The target is a protein annotated as Pathogenicity locus, or possibly one domain of it.

Target sequence: MKDALLDLGYERVGDLRGADPEKMYADLCRQRKAAVDRCVLYVFRCAVYFASQTVHDPELLKWWRWKDKPAREASE

Starting nanobody, numbered sequentially along the chain: QVQLQESGGGLVQAGGSLRLSCAASGNSFEDLSLGWYRQAPGKEREFVAGIILDLTLYADSVKGRFTISRDNAKNTVYLQMNSLKPEDTAVYYCAASSEDDDDDYWGQGTQVTVSS

Structure prediction before any mutation:
Amino acid sequence: MKDALLDLGYERVGDLRGADPEKMYADLCRQRKAAVDRCVLYVFRCAVYFASQTVHDPELLKWWRWKDKPAREASE
Amino acid sequence: QVQLQESGGGLVQAGGSLRLSCAASGNSFEDLSLGWYRQAPGKEREFVAGIILDLTLYADSVKGRFTISRDNAKNTVYLQMNSLKPEDTAVYYCAASSEDDDDDYWGQGTQVTVSS
Repeated sequence: MKDALLDLGYERVGDLRGADPEKMYADLCRQRKAAVDRCVLYVFRCAVYFASQTVHDPELLKWWRWKDKPAREASE
Repeated sequence: QVQLQESGGGLVQAGGSLRLSCAASGNSFEDLSLGWYRQAPGKEREFVAGIILDLTLYADSVKGRFTISRDNAKNTVYLQMNSLKPEDTAVYYCAASSEDDDDDYWGQGTQVTVSS
């Protein structure tokens, strides 16, 4: 995770304020010319939430709460 | 089930340092999401520092002064607190959670008091 942030040009989590975690993940996959483990995307979502808030919900600091929304659920 | 035991709290003068430890027992330590929270009298519990995989997070009020780390061989998470201020006075709680278990685990708390 720390190396992924550095590869995208972020030195610390606080630099993620206002970032787009979907774009971060896409950029990382492009840089590495490979599909990166999806848990990295989930952690990006969590880290951007953390950086963007002054008060944090402990449930939203659990990276597995940021897994993909099912496409079926979204279309229903 | 996970059990957490905090230690290292105490009384320290402003500008001093303390190192808190939280020993975890039970399930696999490496799978845990780990963190430190604190609660001062009359205030809400607030996040201090946490570890998500290998990524460390810090509240703005402690950034640059506190360092969270973990030792997987010892099943222990640490909070190194430097340049302590009276406003850091609180009960510090170790917290853990895992993907497989929806319950949060909390230690009993350790008092940190910073005198001027």

Nothing here is measured in a lab: the structures are computed, and each effect is called from a prediction of the interface.

The first variant is L57D/Y58F/D102G. In the nanobody's CDR2, Leu57 rests against the target's Val13 and Phe50, and Tyr58 grazes Phe50. In CDR3, Asp102 forms a salt bridge with target Arg65. The variant is predicted to bind worse and is dropped. It has no reliable placement on the target, but putting a charge on a hydrophobic patch and losing a salt bridge are both plausible costs.

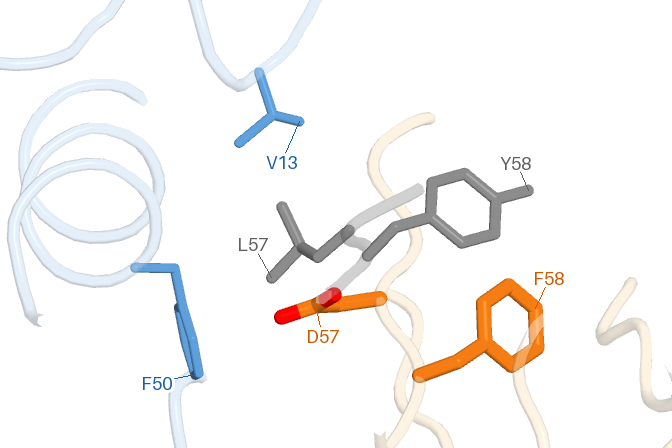
L57D and Y58F near target Val13 and Phe50, with old side chains in gray, new ones in orange and target residues in blue. Only one of the repeated predictions is pictured each time, with dashes for its possible hydrogen bonds; the text follows the consensus of the predictions, so the two can differ.

I52V/L57A/S97D changes Leu57 again, along with Ile52, which contacts target Val43 and Trp63, and Ser97, which lies against target Lys62 and Trp64. The predicted effect is negative, so the starting design remains the parent sequence. The new contacts are uncertain, though shortening both CDR2 side chains may leave hydrophobic surface poorly covered.

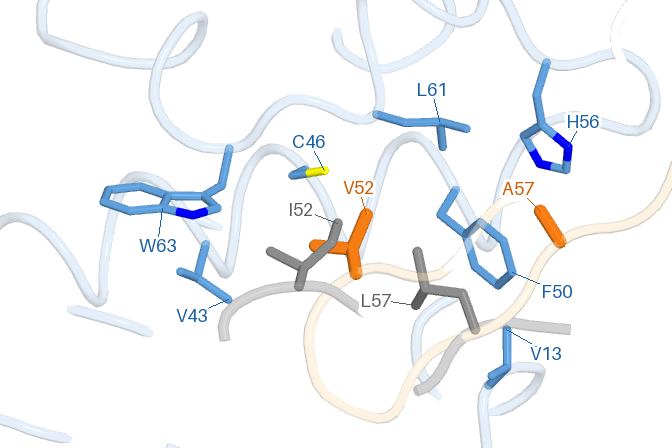
I52V and L57A among target Val13, Val43, Phe50 and Trp63.

I52L alone reshapes the side chain touching target Val43 and Trp63. Predicted binding is essentially unchanged, and Ile52 stays. Leucine leans on target Cys46 instead, apparently trading one hydrophobic contact for another.

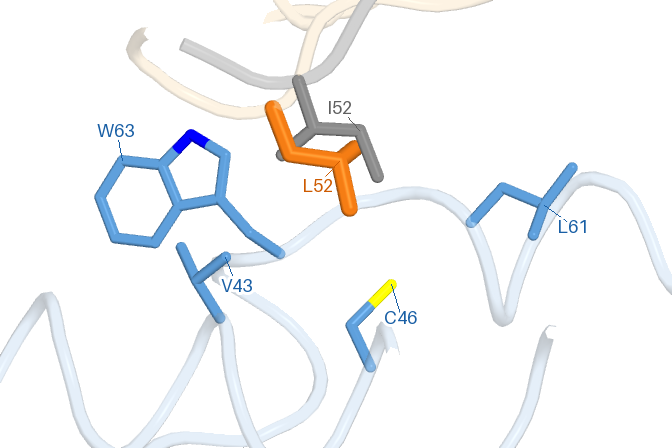
I52L with target Val43, Cys46, Leu61 and Trp63.

Next comes D54E/E99A/D104F. Asp54 in CDR2 hydrogen-bonds to the backbone of target Met1. In CDR3, Glu99 touches target Trp64 and pairs with Lys67, while Asp104 pairs with target Lys62 but sits near the like-charged Glu59. The combination is expected to enhance affinity and becomes the parent sequence.

The nanobody shifts on the target. Phe104 lies against target Pro58 and Glu59, Ala99 keeps the Trp64 contact, and Glu54 only brushes Met1. Binder Ser33 and Tyr37 gain hydrogen bonds to the target backbone at Leu61 and His56, respectively, while some packing elsewhere is lost. Relieving the repulsion with Glu59 may help, but no single mutation can be credited.

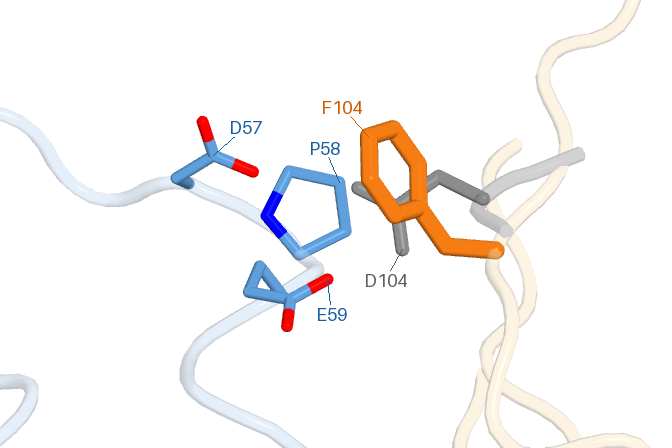
D104F beside target Asp57, Pro58 and Glu59, with the old binder laid onto the new pose.

D31N removes the charge from a CDR1 residue that only skims target Trp64. The predicted effect is neutral, and the mutation is not kept. Asparagine is just as peripheral, which probably explains the indifference.

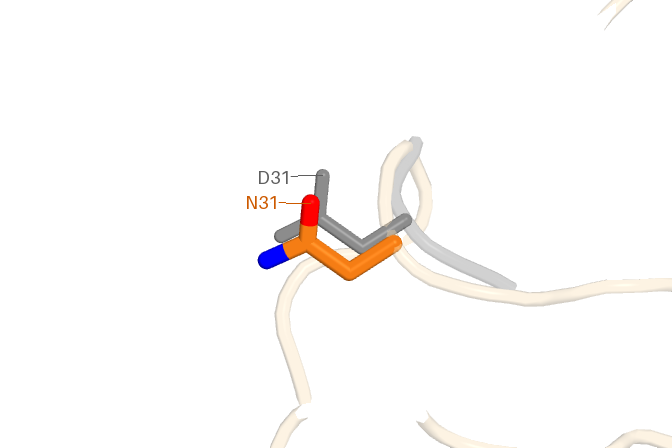
D31N, with no target residue close enough to be drawn.

S33T/L53S/F104H spans all three CDRs. Ser33 bonds to the backbone of target Leu61, Leu53 covers target Cys39 and Val43, and Phe104 meets target Pro58 and Glu59. This variant is predicted to bind far worse and is discarded. No dependable pose emerges. Serine may give up hydrophobic packing at 53, and threonine's extra methyl could crowd the hydrogen bond at 33.

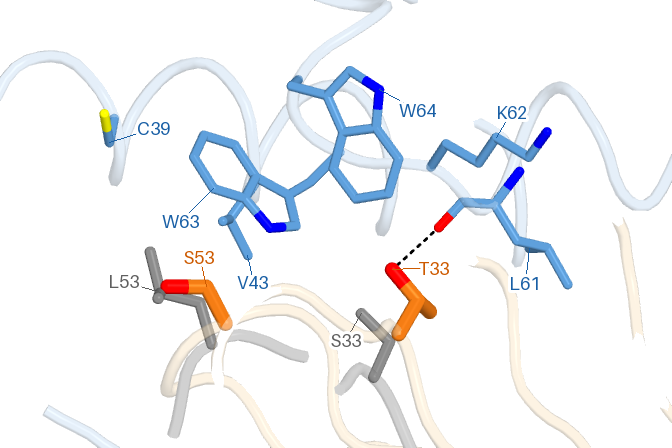
S33T and L53S near target Cys39, Val43, Leu61 and Trp63.

D102H replaces an aspartate that now forms salt bridges with target Lys62 and Arg65, hydrogen-bonds to Trp64, and also holds Lys62 through its own backbone. The mutation is predicted to diminish binding sharply, so Asp102 stays. The complex is too uncertain to inspect, but a bulkier, mostly neutral histidine is unlikely to replace a carboxylate between two positive side chains.

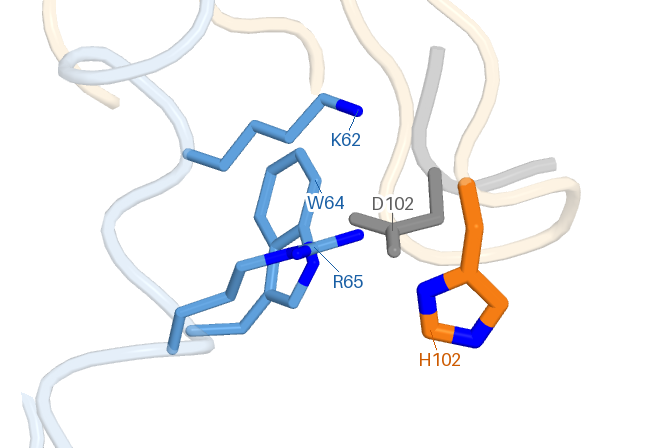
D102H with target Lys62, Trp64 and Arg65.

L55D puts an acid in place of a CDR2 leucine that touches target Leu5, Val43 and Phe44. It is predicted to boost binding greatly and joins the parent sequence. Asp55 nestles against target Asp3, Ala4, Leu5 and Val43 and hydrogen-bonds to the Ala4 backbone, while binder Ser97 gains contact with target Trp64. Ala4 begins a helix, where exposed backbone NH groups make good partners for a carboxylate. That interaction seems to outweigh the nearby negative charge of Asp3.

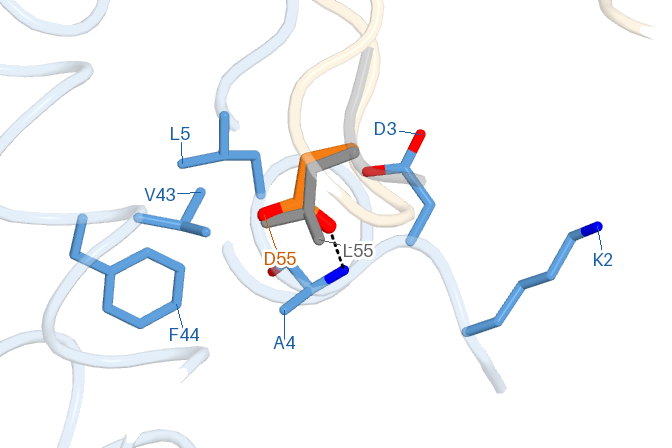
L55D among target Asp3, Ala4, Leu5, Val43 and Phe44.

I52Y/T56Y/A59Y places three tyrosines in CDR2. Ile52 sits against target Val43, Leu61 and Trp63, Thr56 hydrogen-bonds to target Asp3, and Ala59 lightly touches target Arg12 and Val13. The predicted effect is strongly negative, and the parent sequence stands. With no trustworthy pose, a reasonable guess is that the rings are too large for this closely fitted loop.

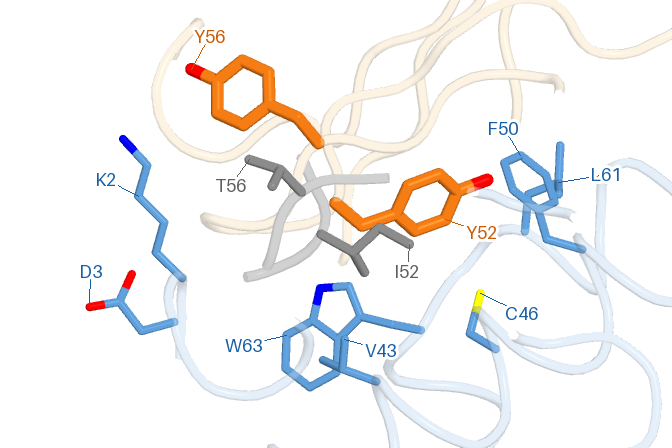
I52Y and T56Y near target Asp3, Val43, Leu61 and Trp63.

In E54D/A99R/D103P, Ala99 is the residue with a firm contact, on target Trp64. Glu54 just reaches target Lys2 and Asp3, and Asp103 grazes target Lys62. The set is expected to reduce affinity substantially and is rejected. Its binding mode is unresolved, and the old contacts explain little. Proline might distort the CDR3 backbone next to Asp102.

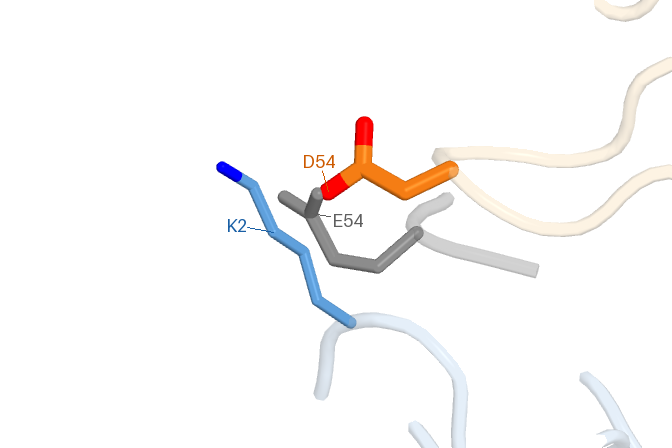
E54D beside target Lys2.

D55L/A99R/F104D combines that arginine with two starting residues. It alters Asp55, bonded to the target's Ala4 backbone, Ala99 on target Trp64, and Phe104 on target Pro58 and Glu59. The variant is predicted to bind much worse and is set aside. It cannot be placed reliably, but leucine cannot make the side-chain hydrogen bond, and Asp104 would return a negative charge to the vicinity of Glu59.

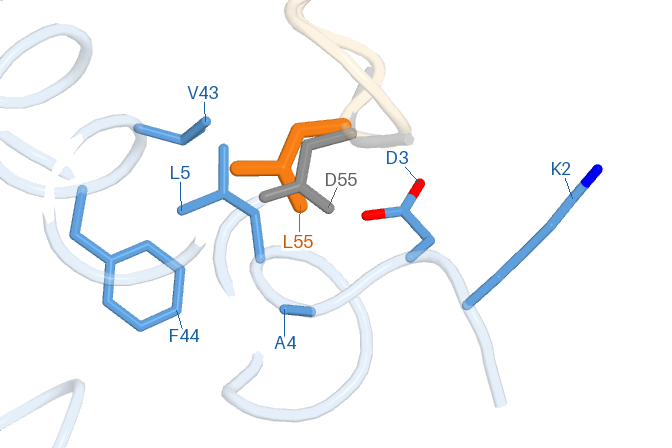
D55L near target Asp3, Ala4, Leu5 and Val43, with the variant laid onto the earlier design's pose.

L53V/Y58W/D103T changes Leu53, which contacts target Cys39, Val43 and Trp63, and Tyr58, whose backbone pairs with that of target Glu11 and Val13. Asp103 has only its glancing contact with target Lys62. The predicted effect is large and negative, so none is kept.

Val53 retains Val43 and Trp63 but loses Cys39. Trp58 keeps the backbone pairing and adds packing on target Glu11 and Arg12, Thr103 stays marginal, and Asp55 gains a bond to the target's Leu5 backbone. The shorter reach at 53 may matter, but these contacts do not explain so large a drop.

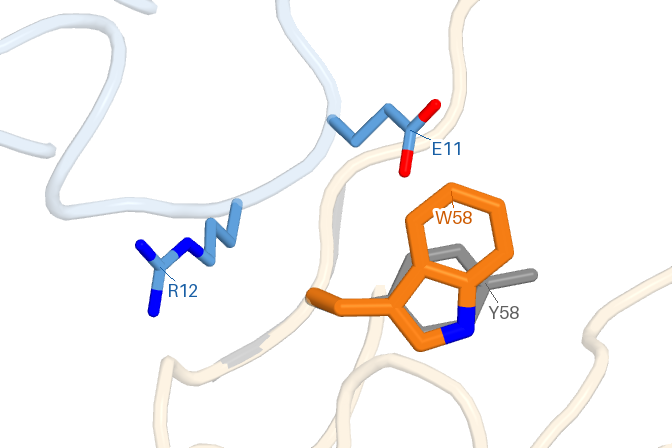
Y58W with target Glu11 and Arg12.

I52F/D55L/S97D enlarges Ile52 amid target Val43, Leu61 and Trp63, removes the aspartate bonded to target Ala4, and replaces Ser97, which bonds to the target's Pro58 backbone and touches Trp64. It is expected to reduce affinity severely and is not adopted. No clear pose results. Crowding at 52 and lost hydrogen bonds at 55 and 97 could each contribute.

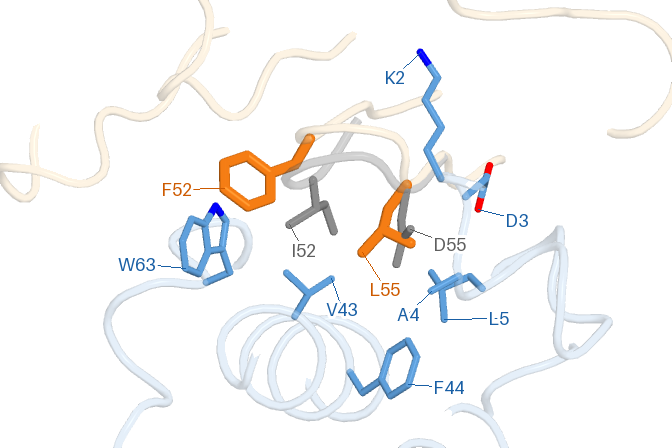
D55L and I52F near target Ala4, Leu5, Val43 and Trp63, with the variant laid onto the earlier design's pose.

L34E/A99R/F104S involves Leu34 in CDR1, which has no consistent target contact, Ala99 on target Trp64, and Phe104 on target Pro58 and Glu59. The variant is predicted to bind better and becomes the parent sequence.

Arg99 lies against both Trp63 and Trp64 of the target, while Ser104 makes only faint contacts and Glu34 no steady ones. Binder Ile52 gains target Ala47 and Asp55 bonds to the target's Leu5 backbone, though Tyr37 loses its bond to target His56. Arginine often stacks well on aromatic rings and may help here. It also appears in two rejected variants, so its companions evidently matter.

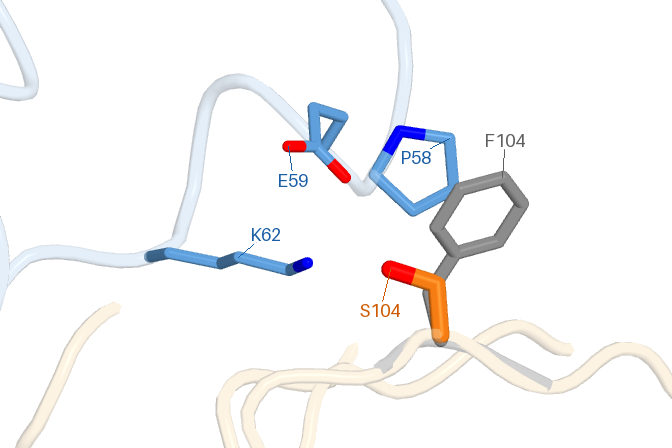
F104S beside target Pro58, Glu59 and Lys62.

D55L/R99Y/D103P replaces Asp55, now bonded to the target backbone at Ala4 and Leu5, Arg99 on the target's tryptophan pair, and Asp103 at the edge of target Lys62. It is predicted to diminish binding greatly, leaving the parent sequence unchanged. The new contacts cannot be read, but the result agrees with the earlier variants that restore Leu55 or introduce Pro103.

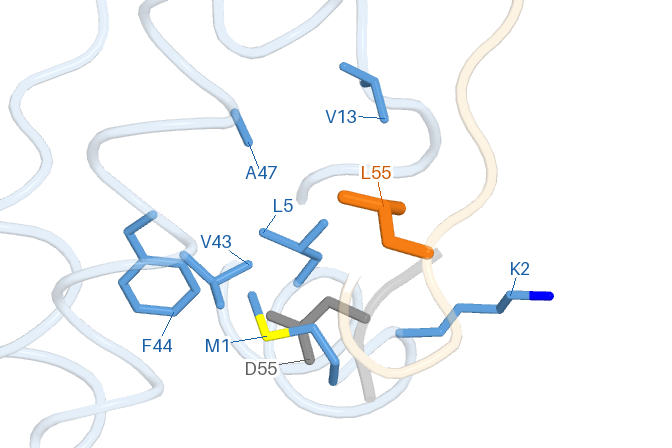
D55L among target Met1, Leu5, Val43 and Phe44.

L57R changes a leucine surrounded by target Arg12, Val13, Leu16 and Phe50. The predicted effect is strongly negative, and Leu57 is retained. No convincing complex is found. As with the variant containing Asp57, a charge probably suits this mostly hydrophobic site poorly, and Arg12 could add repulsion.

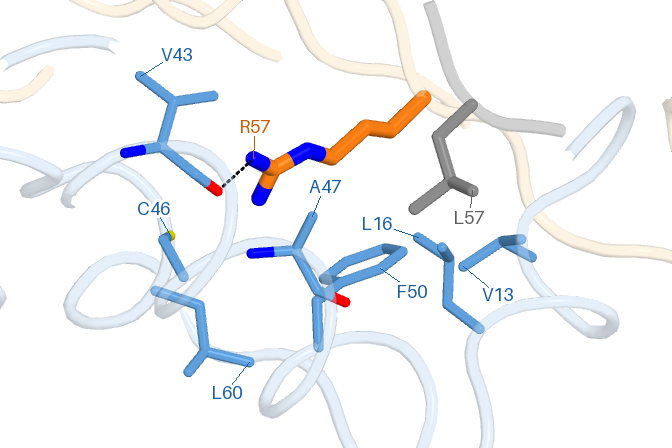
L57R near target Val13, Leu16, Ala47 and Phe50.

The best design overall carries L34E/D54E/L55D/E99R/D104S relative to the start. It is predicted to bind far better, with a confidently modelled interface.

Final sequence: QVQLQESGGGLVQAGGSLRLSCAASGNSFEDLSEGWYRQAPGKEREFVAGIILEDTLYADSVKGRFTISRDNAKNTVYLQMNSLKPEDTAVYYCAASSRDDDDSYWGQGTQVTVSS

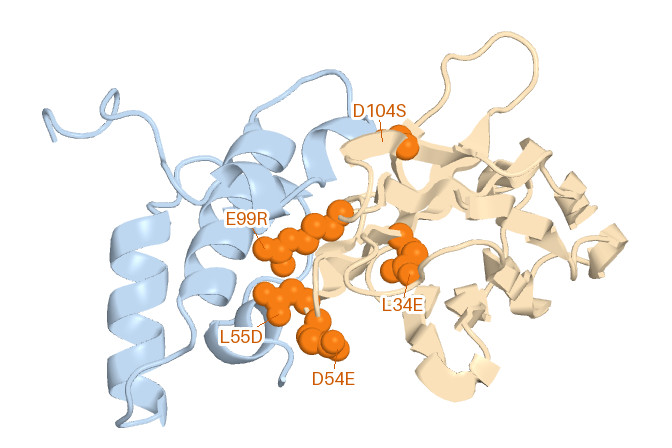
The final complex, with the target in pale blue, the binder in pale orange and side chains that differ from the start as orange spheres.

The predictions favor a hydrophobic CDR2 face supported by two well-placed aspartates. Binder Ile52, Leu53 and Leu57 cover the target's surface around Val13, Val43, Phe50 and Trp63, where medium-sized aliphatic side chains appear to fit, and leucine is tolerated at 52. Single mutations support Asp55, which bonds to the target backbone at Ala4 and Leu5, and Asp102, which pairs with target Lys62 and Arg65.

Around these, binder Ser33, Thr56, Ser97 and the backbone of Tyr58 supply hydrogen bonds. The favored design also has arginine at 99 against the target's tryptophans and an uncharged residue at 104 near target Glu59, though both are tested only in combinations. The predictions argue against a charge at 57 and against losing either key aspartate. More tentatively, they disfavor aromatic rings at 52, shorter side chains at 53, aspartate at 97 or 104, and proline at 103.